# Reading the interface between a minibinder and a Ferroplasma DUF86 protein

An arginine on a loop, just past a helix bearing glycine, isoleucine and histidine, was the landmark of this site. It belonged to the target, a DUF86 domain-containing protein from Ferroplasma, which a 64-residue minibinder met with two helices.

Target sequence: MRKDIVKNKINEIEQSLDLVTENMPDTFDKFNELGIIKDGIYKRIEYSIENLIDIFYMFNSDFKLGIPSDDSDLINNLKAKNIISEDIAIRMRDLKGFRNIVVHRYSKIDDRMAYDFIKTNLDDFYIIINAIKSVIDQNK

Starting binder: SEVEELREFFDSVWEMLDKLLRRASALEAEGSEEALEEAKEIDEAVSPMLRLAVRLYKRYRQMQ

Here is the predicted structure of the unmutated complex.
């Protein structure tokens, strides 16, 4: 397993989440007034989700689970082989669902919905990162 | 249980929306007039579904 690549992706996610935390206001009204900083928050969230998915693809390859048909199959395979827990699979599916709010239909983002989701789910990133670190530590 | 059924509902909804939005994005990349019209139809169908799903999800998470 190429632990250095995974660790670098974790660092990139943590840096992006630090920027989100530093710029995330306590109220929606202030969030809605951020201008281009709001776009930066969305991009950092998107980037973090994509890096988590990339790590899961690396695990899928390193554990020789075959080629998944899509990201959902990827998550299901890792869970079925007990590489990740059901709790981690659930959290990752929710973050993947959130990506659809901010990535593919940018001009149609409901900012209230995105704000609420970020505030509710930011901790999921750190919980998944800790599980990834455990997988790395347990595999030589 | 009711919580387990709600979890399965959200997993299904997230997967369905992801597939529709990926189809819409592929149609936009193709770029023909017919493809762009189909992408717009998908967007119009997905938008209210996504809004409802996120509202229900917020309530579901508050039950946890």
């Amino acid at each position: 397993m190429r632990k250095d690549i995974v660790k670098n992706k974790i660092n990139e996610i943590e840096q992006s989440l630090d920027l989100v935390t530093e710029n995330m206001p306590d109220t929606f009204d202030k969030f809605n007034e951020l201008g281009i900083i709001k776009d930066g928050i969305y991009k950092r969230i998107e980037y973090s989700i994509e890096n988590l998915i990339d790590i899961f693809y690396m695990f899928n390859s390193d554990f020789k689970l075959g080629i998944p048909s899509d990201d959902s199959d990827l998550i299901n395979n890792l869970k079925a082989k007990n590489i990740i827990s059901e709790d981690i699979a659930i959290r990752m599916r929710d973050l993947k669902g959130f990506r659809n709010i901010v990535v593919h239909r940018y001009s149609k983002i409901d900012d209230r919905m995105a704000y609420d989701f970020i505030k509710t789910n930011l901790d999921d990133f750190y919980i998944i990162i800790n599980a990834i670190k455990s997988v790395i530590d347990q595999n030589k | 249980s009711e919580v387990e059924e709600l979890r399965e509902f959200f997993d299904s909804v997230w997967e369905m929306l992801d597939k529709l939005l990926r189809r819409a994005s592929a149609l936009e990349a193709e770029g023909s007039e017919e493809a762009l019209e189909e992408a717009k139809e998908i967007d119009e169908a997905v938008s209210p579904m996504l809004r409802l799903a996120v509202r229900l999800y917020k309530r579901y998470r508050q039950m946890q």

Every structure and binding outcome here was predicted by computation, and none was measured. Each round made one or two swaps in the current lead, the best design up to that point, and was judged against it.

## Round 1: Val54Asn

Val54Asn made the modelled interaction much weaker. On binder helix 2, the valine had rested against the target's Ile101 and Met113. The variant could not be placed reliably, probably because a polar amide suited that greasy patch poorly.

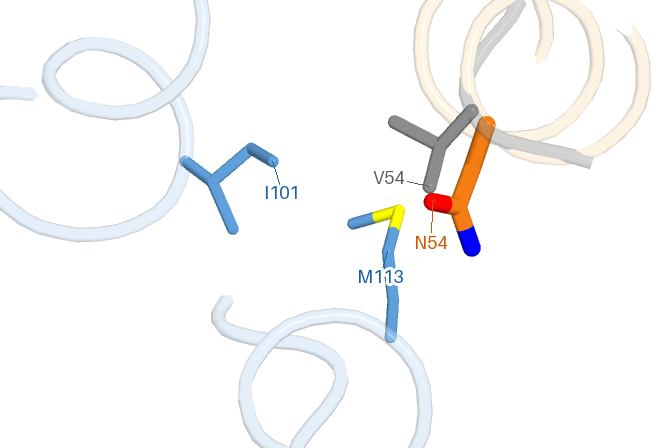
Val54Asn overlaid on the earlier pose, with the old side chain gray, the new one orange, and target residues Ile101 and Met113 blue. Only one of the repeated predictions is pictured each time, with dashes for its possible hydrogen bonds; the text follows the consensus of the predictions, so the two can differ.

## Round 2: Leu17Tyr

With Leu17Tyr, computed binding fell sharply. The helix 1 leucine had only grazed the target's Asn100, and no dependable complex emerged with tyrosine. I suspect there was too little room for the ring.

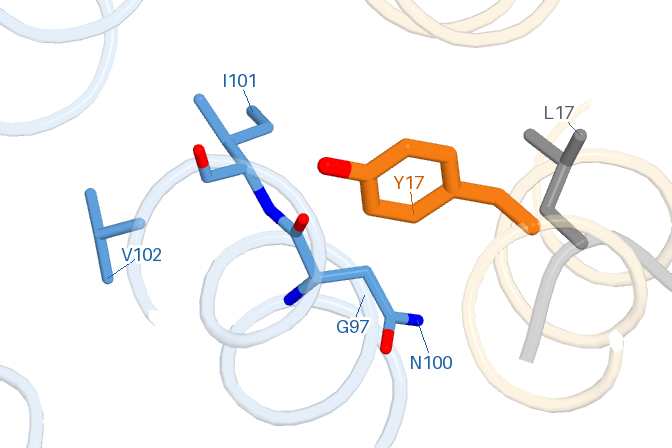
Leu17Tyr overlaid on the earlier pose, beside target Gly97, Asn100, Ile101 and Val102.

## Round 3: Trp14Arg + Asp18Glu

Trp14Arg + Asp18Glu was computed to be highly unfavorable. On binder helix 1, Trp14 had hydrogen-bonded to target Asp94 and lain over Gly97, where the absence of a side chain leaves space for a flat ring. Binder Asp18 had formed salt bridges with target Lys96 and Arg99 and a hydrogen bond with Asn100. The variant's placement was uncertain, and neither swap could be blamed alone.

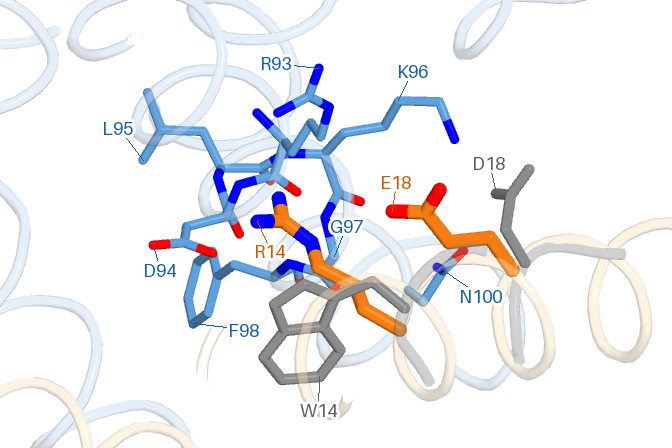
Trp14Arg + Asp18Glu overlaid on the earlier pose, with target Asp94, Lys96, Gly97 and Asn100.

## Round 4: Asp11Asn + Leu21Asp

The Asp11Asn + Leu21Asp variant was expected to be a weaker binder. One helix 1 swap removed the charge paired with target Arg93, while the other put a carboxylate where leucine had leaned on target Asn100 and Arg105. Either might have hurt, and there was no trustworthy pose to inspect.

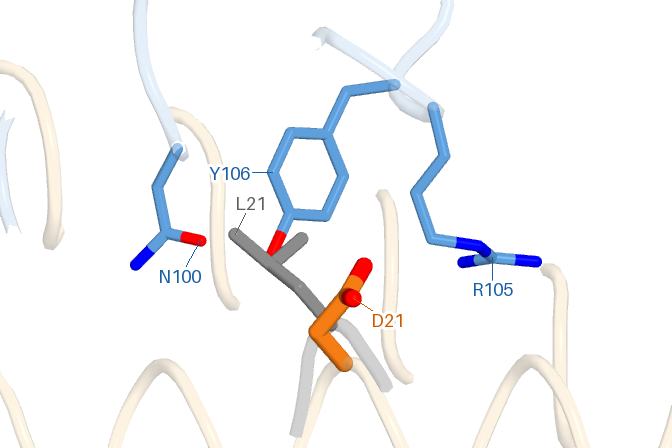
Leu21Asp near target Asn100, Arg105 and Tyr106.

## Round 5: Asp18Gln

Asp18Gln sent computed binding far down. Glutamine is neutral and longer than aspartate, so it plausibly fitted poorly where the short acid had engaged target Lys96, Arg99 and Asn100. No convincing arrangement was found, and the starting design remained the current lead.

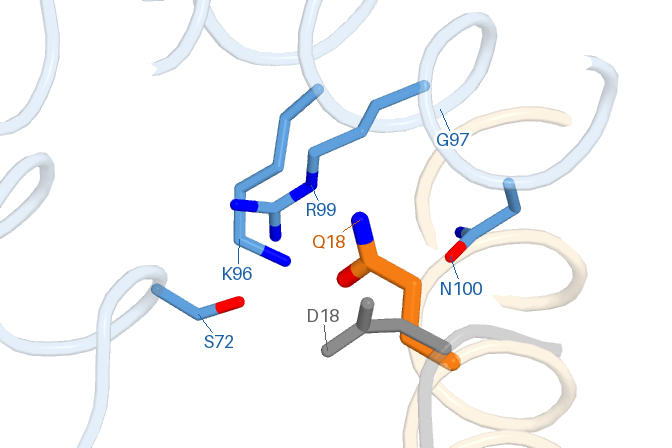
Asp18Gln overlaid on the earlier pose, among target Ser72, Lys96, Arg99 and Asn100.

## Round 6: Leu21Ala + Tyr57Val

With Leu21Ala + Tyr57Val, the modelled interaction became much stronger. Binder Ala21 kept the contact with target Arg105 but let go of Asn100. On helix 2, Val57 still touched target Asp94, without the tyrosine's hydrogen bond.

Elsewhere, binder Trp14 settled against target Asp94 and Phe117, and binder Arg22 reached target His104, although the salt bridge from binder Lys58 to target Asp116 disappeared. Trimming bulk may have let the helices seat better, but the swaps were not tested separately. Both were carried forward.

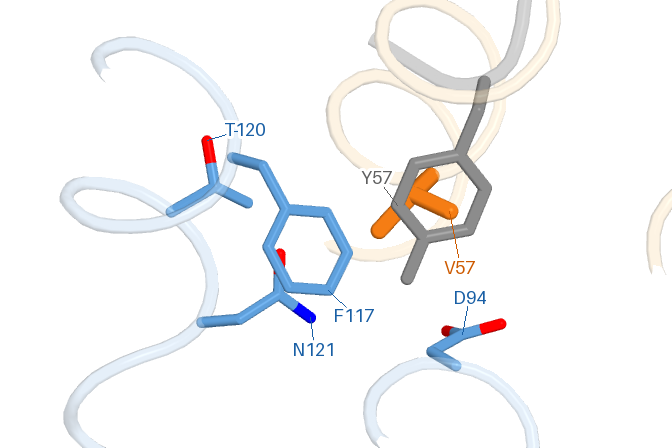
Tyr57Val with target Asp94, Phe117, Thr120 and Asn121.

## Round 7: Arg22Tyr

Arg22Tyr lowered computed binding. Like the arginine, this helix 1 tyrosine lay against target His104, and binder Arg51 even gained contact with target Met113. The contacts did not explain the decline.

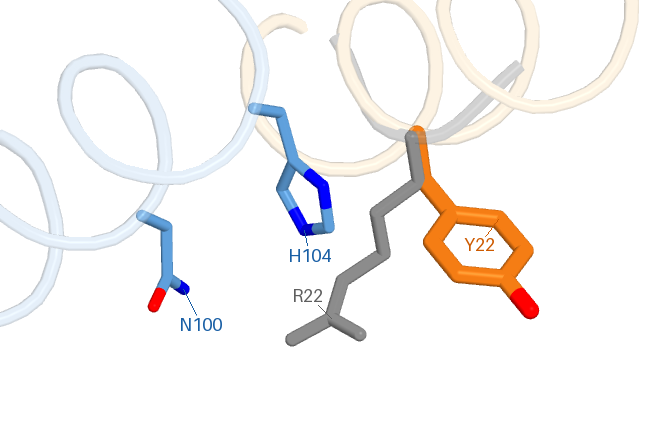
Arg22Tyr beside target Asn100 and His104.

## Round 8: Met16Phe + Arg22Glu

Met16Phe + Arg22Glu was computed to be unfavorable. Binder position 16, on helix 1, had no consistent target contact before or after, and Glu22 still met target His104. Taken with the previous round, this hinted that arginine offered something beyond packing, though the phenylalanine could also have mattered.

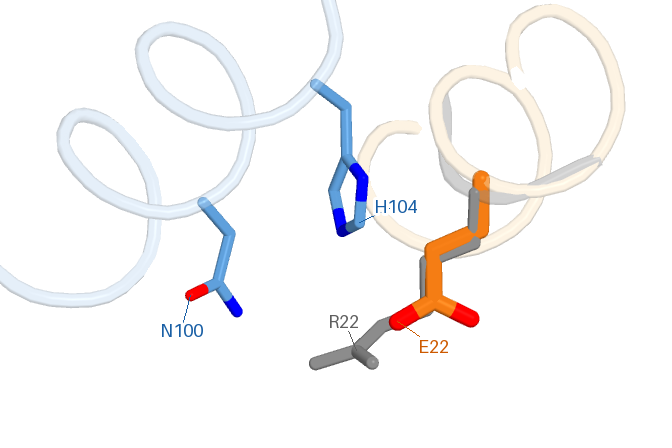
Arg22Glu beside target Asn100 and His104.

## Round 9: Leu50Lys

Leu50Lys greatly weakened the modelled interaction. The helix 2 leucine had sat against target Ile101, and the lysine variant found no reliable pose. A long, charged side chain was probably costly beside that nonpolar surface.

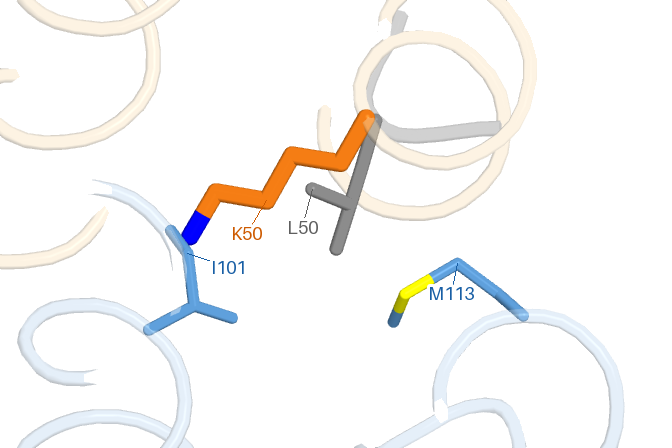
Leu50Lys overlaid on the earlier pose, with target Ile101 and Met113.

## Round 10: Arg7Lys + Ala21Thr

Arg7Lys + Ala21Thr was expected to give a far weaker binder. On binder helix 1, Arg7 had lain along target Ile90 and paired with Asp94, while binder Ala21 touched target Arg105. Lysine lacks arginine's broad hydrogen-bonding group, and branched threonine needs more room than alanine. With the docking uncertain, either explanation remained possible.

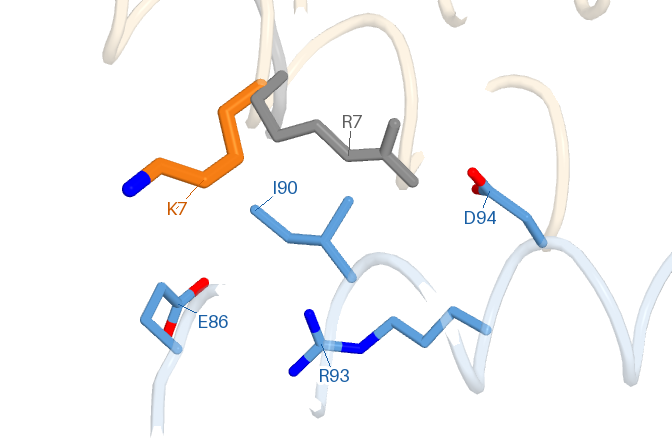
Arg7Lys with target Glu86, Ile90, Arg93 and Asp94.

## Round 11: Arg7Ser + Arg61Lys

After Arg7Ser + Arg61Lys, computed binding went down. Binder Ser7 stayed against target Ile90 and hydrogen-bonded to Glu86 and Arg93. On helix 2, binder Lys61 kept the salt bridge to target Asp124 and added a hydrogen bond to Asn121. Both arginines, however, had paired with target Asp94, and neither replacement did. The new bonds apparently could not make up for that.

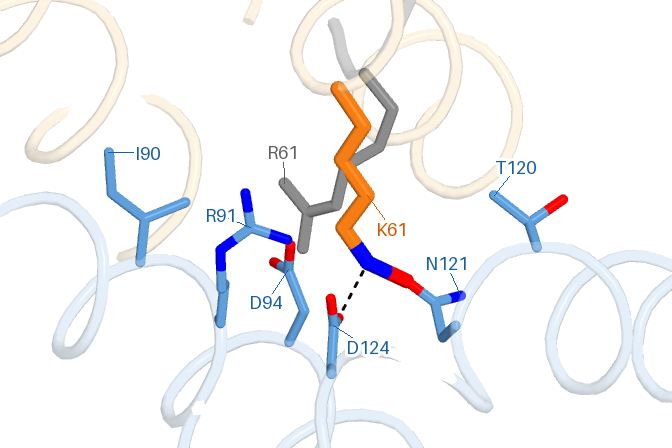
Arg61Lys among target Arg91, Asp94, Asn121 and Asp124.

## Round 12: Val46Met

Val46Met strengthened the modelled interaction and became part of the current lead. The helix 2 valine had made no lasting target contact, whereas methionine just brushed target Ile101 and Arg105. Binder Arg61 also came against target Thr120. The longer, flexible side chain may have filled a gap that valine could not reach.

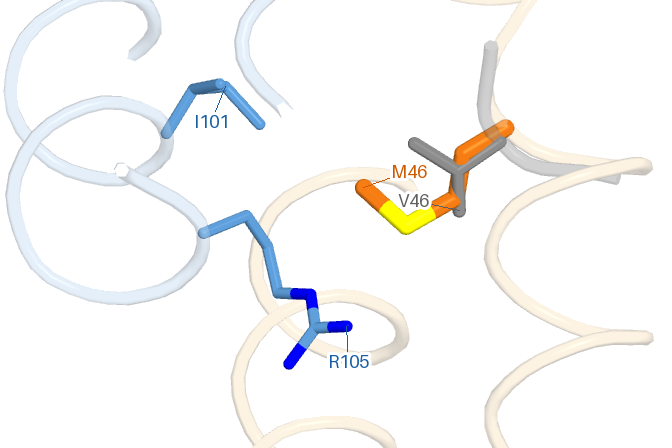
Val46Met near target Ile101 and Arg105.

## Round 13: Asp18Glu + Ser25Glu

Asp18Glu + Ser25Glu was computed to be strongly unfavorable. Binder Glu18 kept its hold on target Asn100 and made a salt bridge to Lys96, which the current lead's aspartate lacked. Further along helix 1, Glu25 packed and hydrogen-bonded with target His104, which serine had only skimmed. These contacts did not account for the loss, although every variant that lengthened binder residue 18 had fared badly.

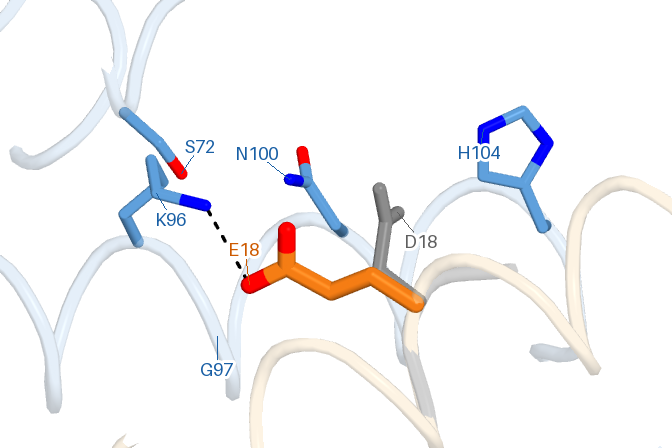
Asp18Glu with target Ser72, Lys96, Asn100 and His104.

## Round 14: Leu50Ser

Leu50Ser raised computed binding and was kept. The side chain's contact moved from target Ile101 to Met113. Binder Ser25 gained hydrogen bonds to target Arg105 and the His104 backbone, and binder Met46 settled onto that same arginine, while binder Asp11 lost its salt bridge to target Arg93. Set beside the lysine result, this suggested that a small, neutral residue here let neighboring parts of the interface close up.

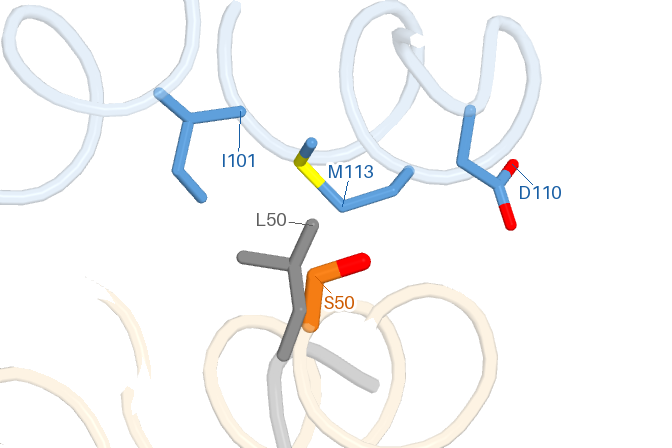
Leu50Ser with target Ile101, Asp110 and Met113.

## Round 15: Phe10Ile + Tyr60Glu

The Phe10Ile + Tyr60Glu variant was expected to be a stronger binder, and it became the current lead. On binder helix 1, Ile10 lightly touched target Asp94, where phenylalanine had made no regular contact. On helix 2, Glu60 gave up the tyrosine's packing on target Ile90 and sat near the like-charged Asp94, hardly an obvious gain. The benefit may have been indirect, since binder Asp11 regained target Arg93 and binder Arg51 met target Met113. Neither swap could be credited alone.

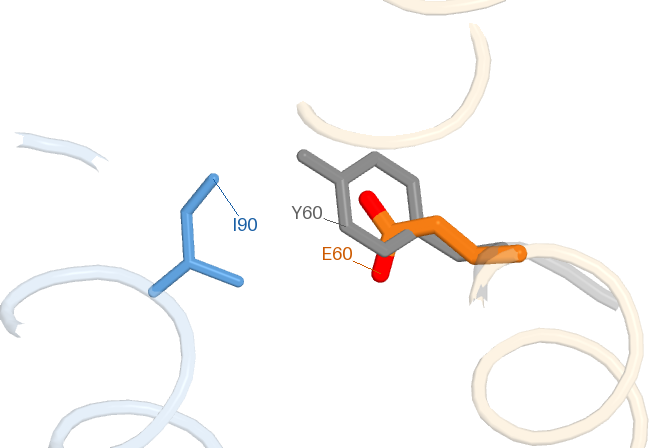
Tyr60Glu beside target Ile90.

## Round 16: Ala24Gln + Arg51Lys

With Ala24Gln + Arg51Lys, the modelled interaction got weaker. On binder helix 1, Gln24 lost alanine's contact with target Arg105. On helix 2, Lys51 preserved the salt bridge to target Asp110 and the packing on Met113, but no longer reached Arg112. Among other shifts, binder Trp14 traded target Phe117 for Ile101, so either swap may have disturbed the overall seating.

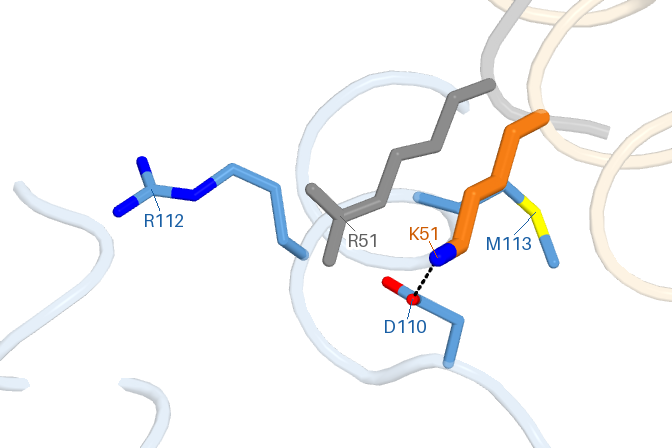
Arg51Lys with target Asp110, Arg112 and Met113.

## Round 17: Asp43Glu

Asp43Glu brought a large drop in computed binding. The helix 2 aspartate had formed a salt bridge with target Arg105 and rested on Lys108, whereas glutamate only grazed target His104 and Lys108. Binder Asp18, Ala21 and Arg22 also lost their packing on target Asn100, Arg105 and His104, respectively. With the charge unchanged, the extra methylene was the likely cause.

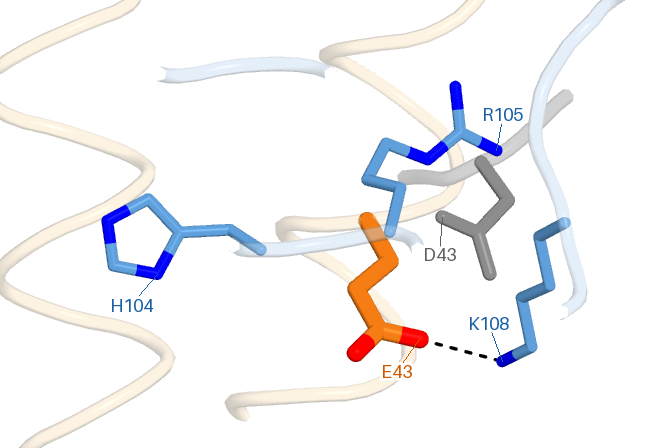
Asp43Glu near target His104, Arg105 and Lys108.

## What this target wants from a binder

The best design came from round 15 and was predicted to bind far more strongly than the start. It carried Phe10Ile + Leu21Ala + Val46Met + Leu50Ser + Tyr57Val + Tyr60Glu.

Final binder: SEVEELREFIDSVWEMLDKLARRASALEAEGSEEALEEAKEIDEAMSPMSRLAVRLVKRERQMQ

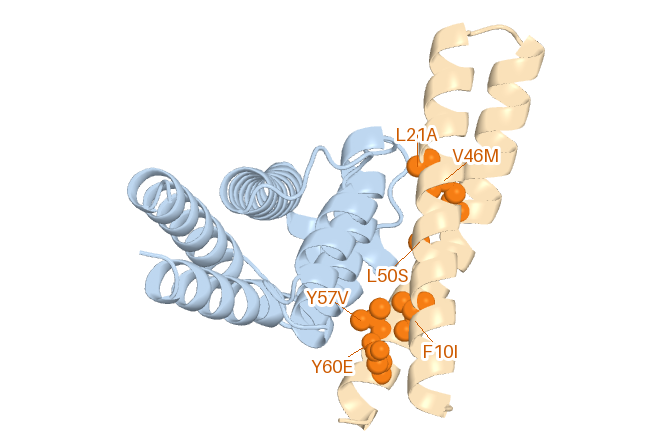
The final complex, with the target pale blue, the binder pale orange, and side chains that differ from the start as orange spheres.

The predictions favored a binder that surrounded target Arg105, with a short acid at binder position 43 and methionine at 46, accompanied by Glu28 and alanines at 21 and 24. Around target Asp94, they favored binder arginines at 7 and 61, with binder Trp14 spread over target Gly97, Phe98 and Phe117. The evidence for those alanines, arginines and tryptophan came only from paired swaps, and Glu28 was never varied.

Beside target Met113, the preference was for nonpolar valine at binder position 54 and small, neutral serine at 50. Aspartate at 18 suited target Asn100, and arginine at 22 suited target His104.

The predictions argued against longer side chains at binder positions 18 and 43, tyrosine at 17, lysine at 50 and a polar amide at 54. Side-chain size seemed to matter as much as charge, and an added hydrogen bond or salt bridge did not ensure stronger computed binding.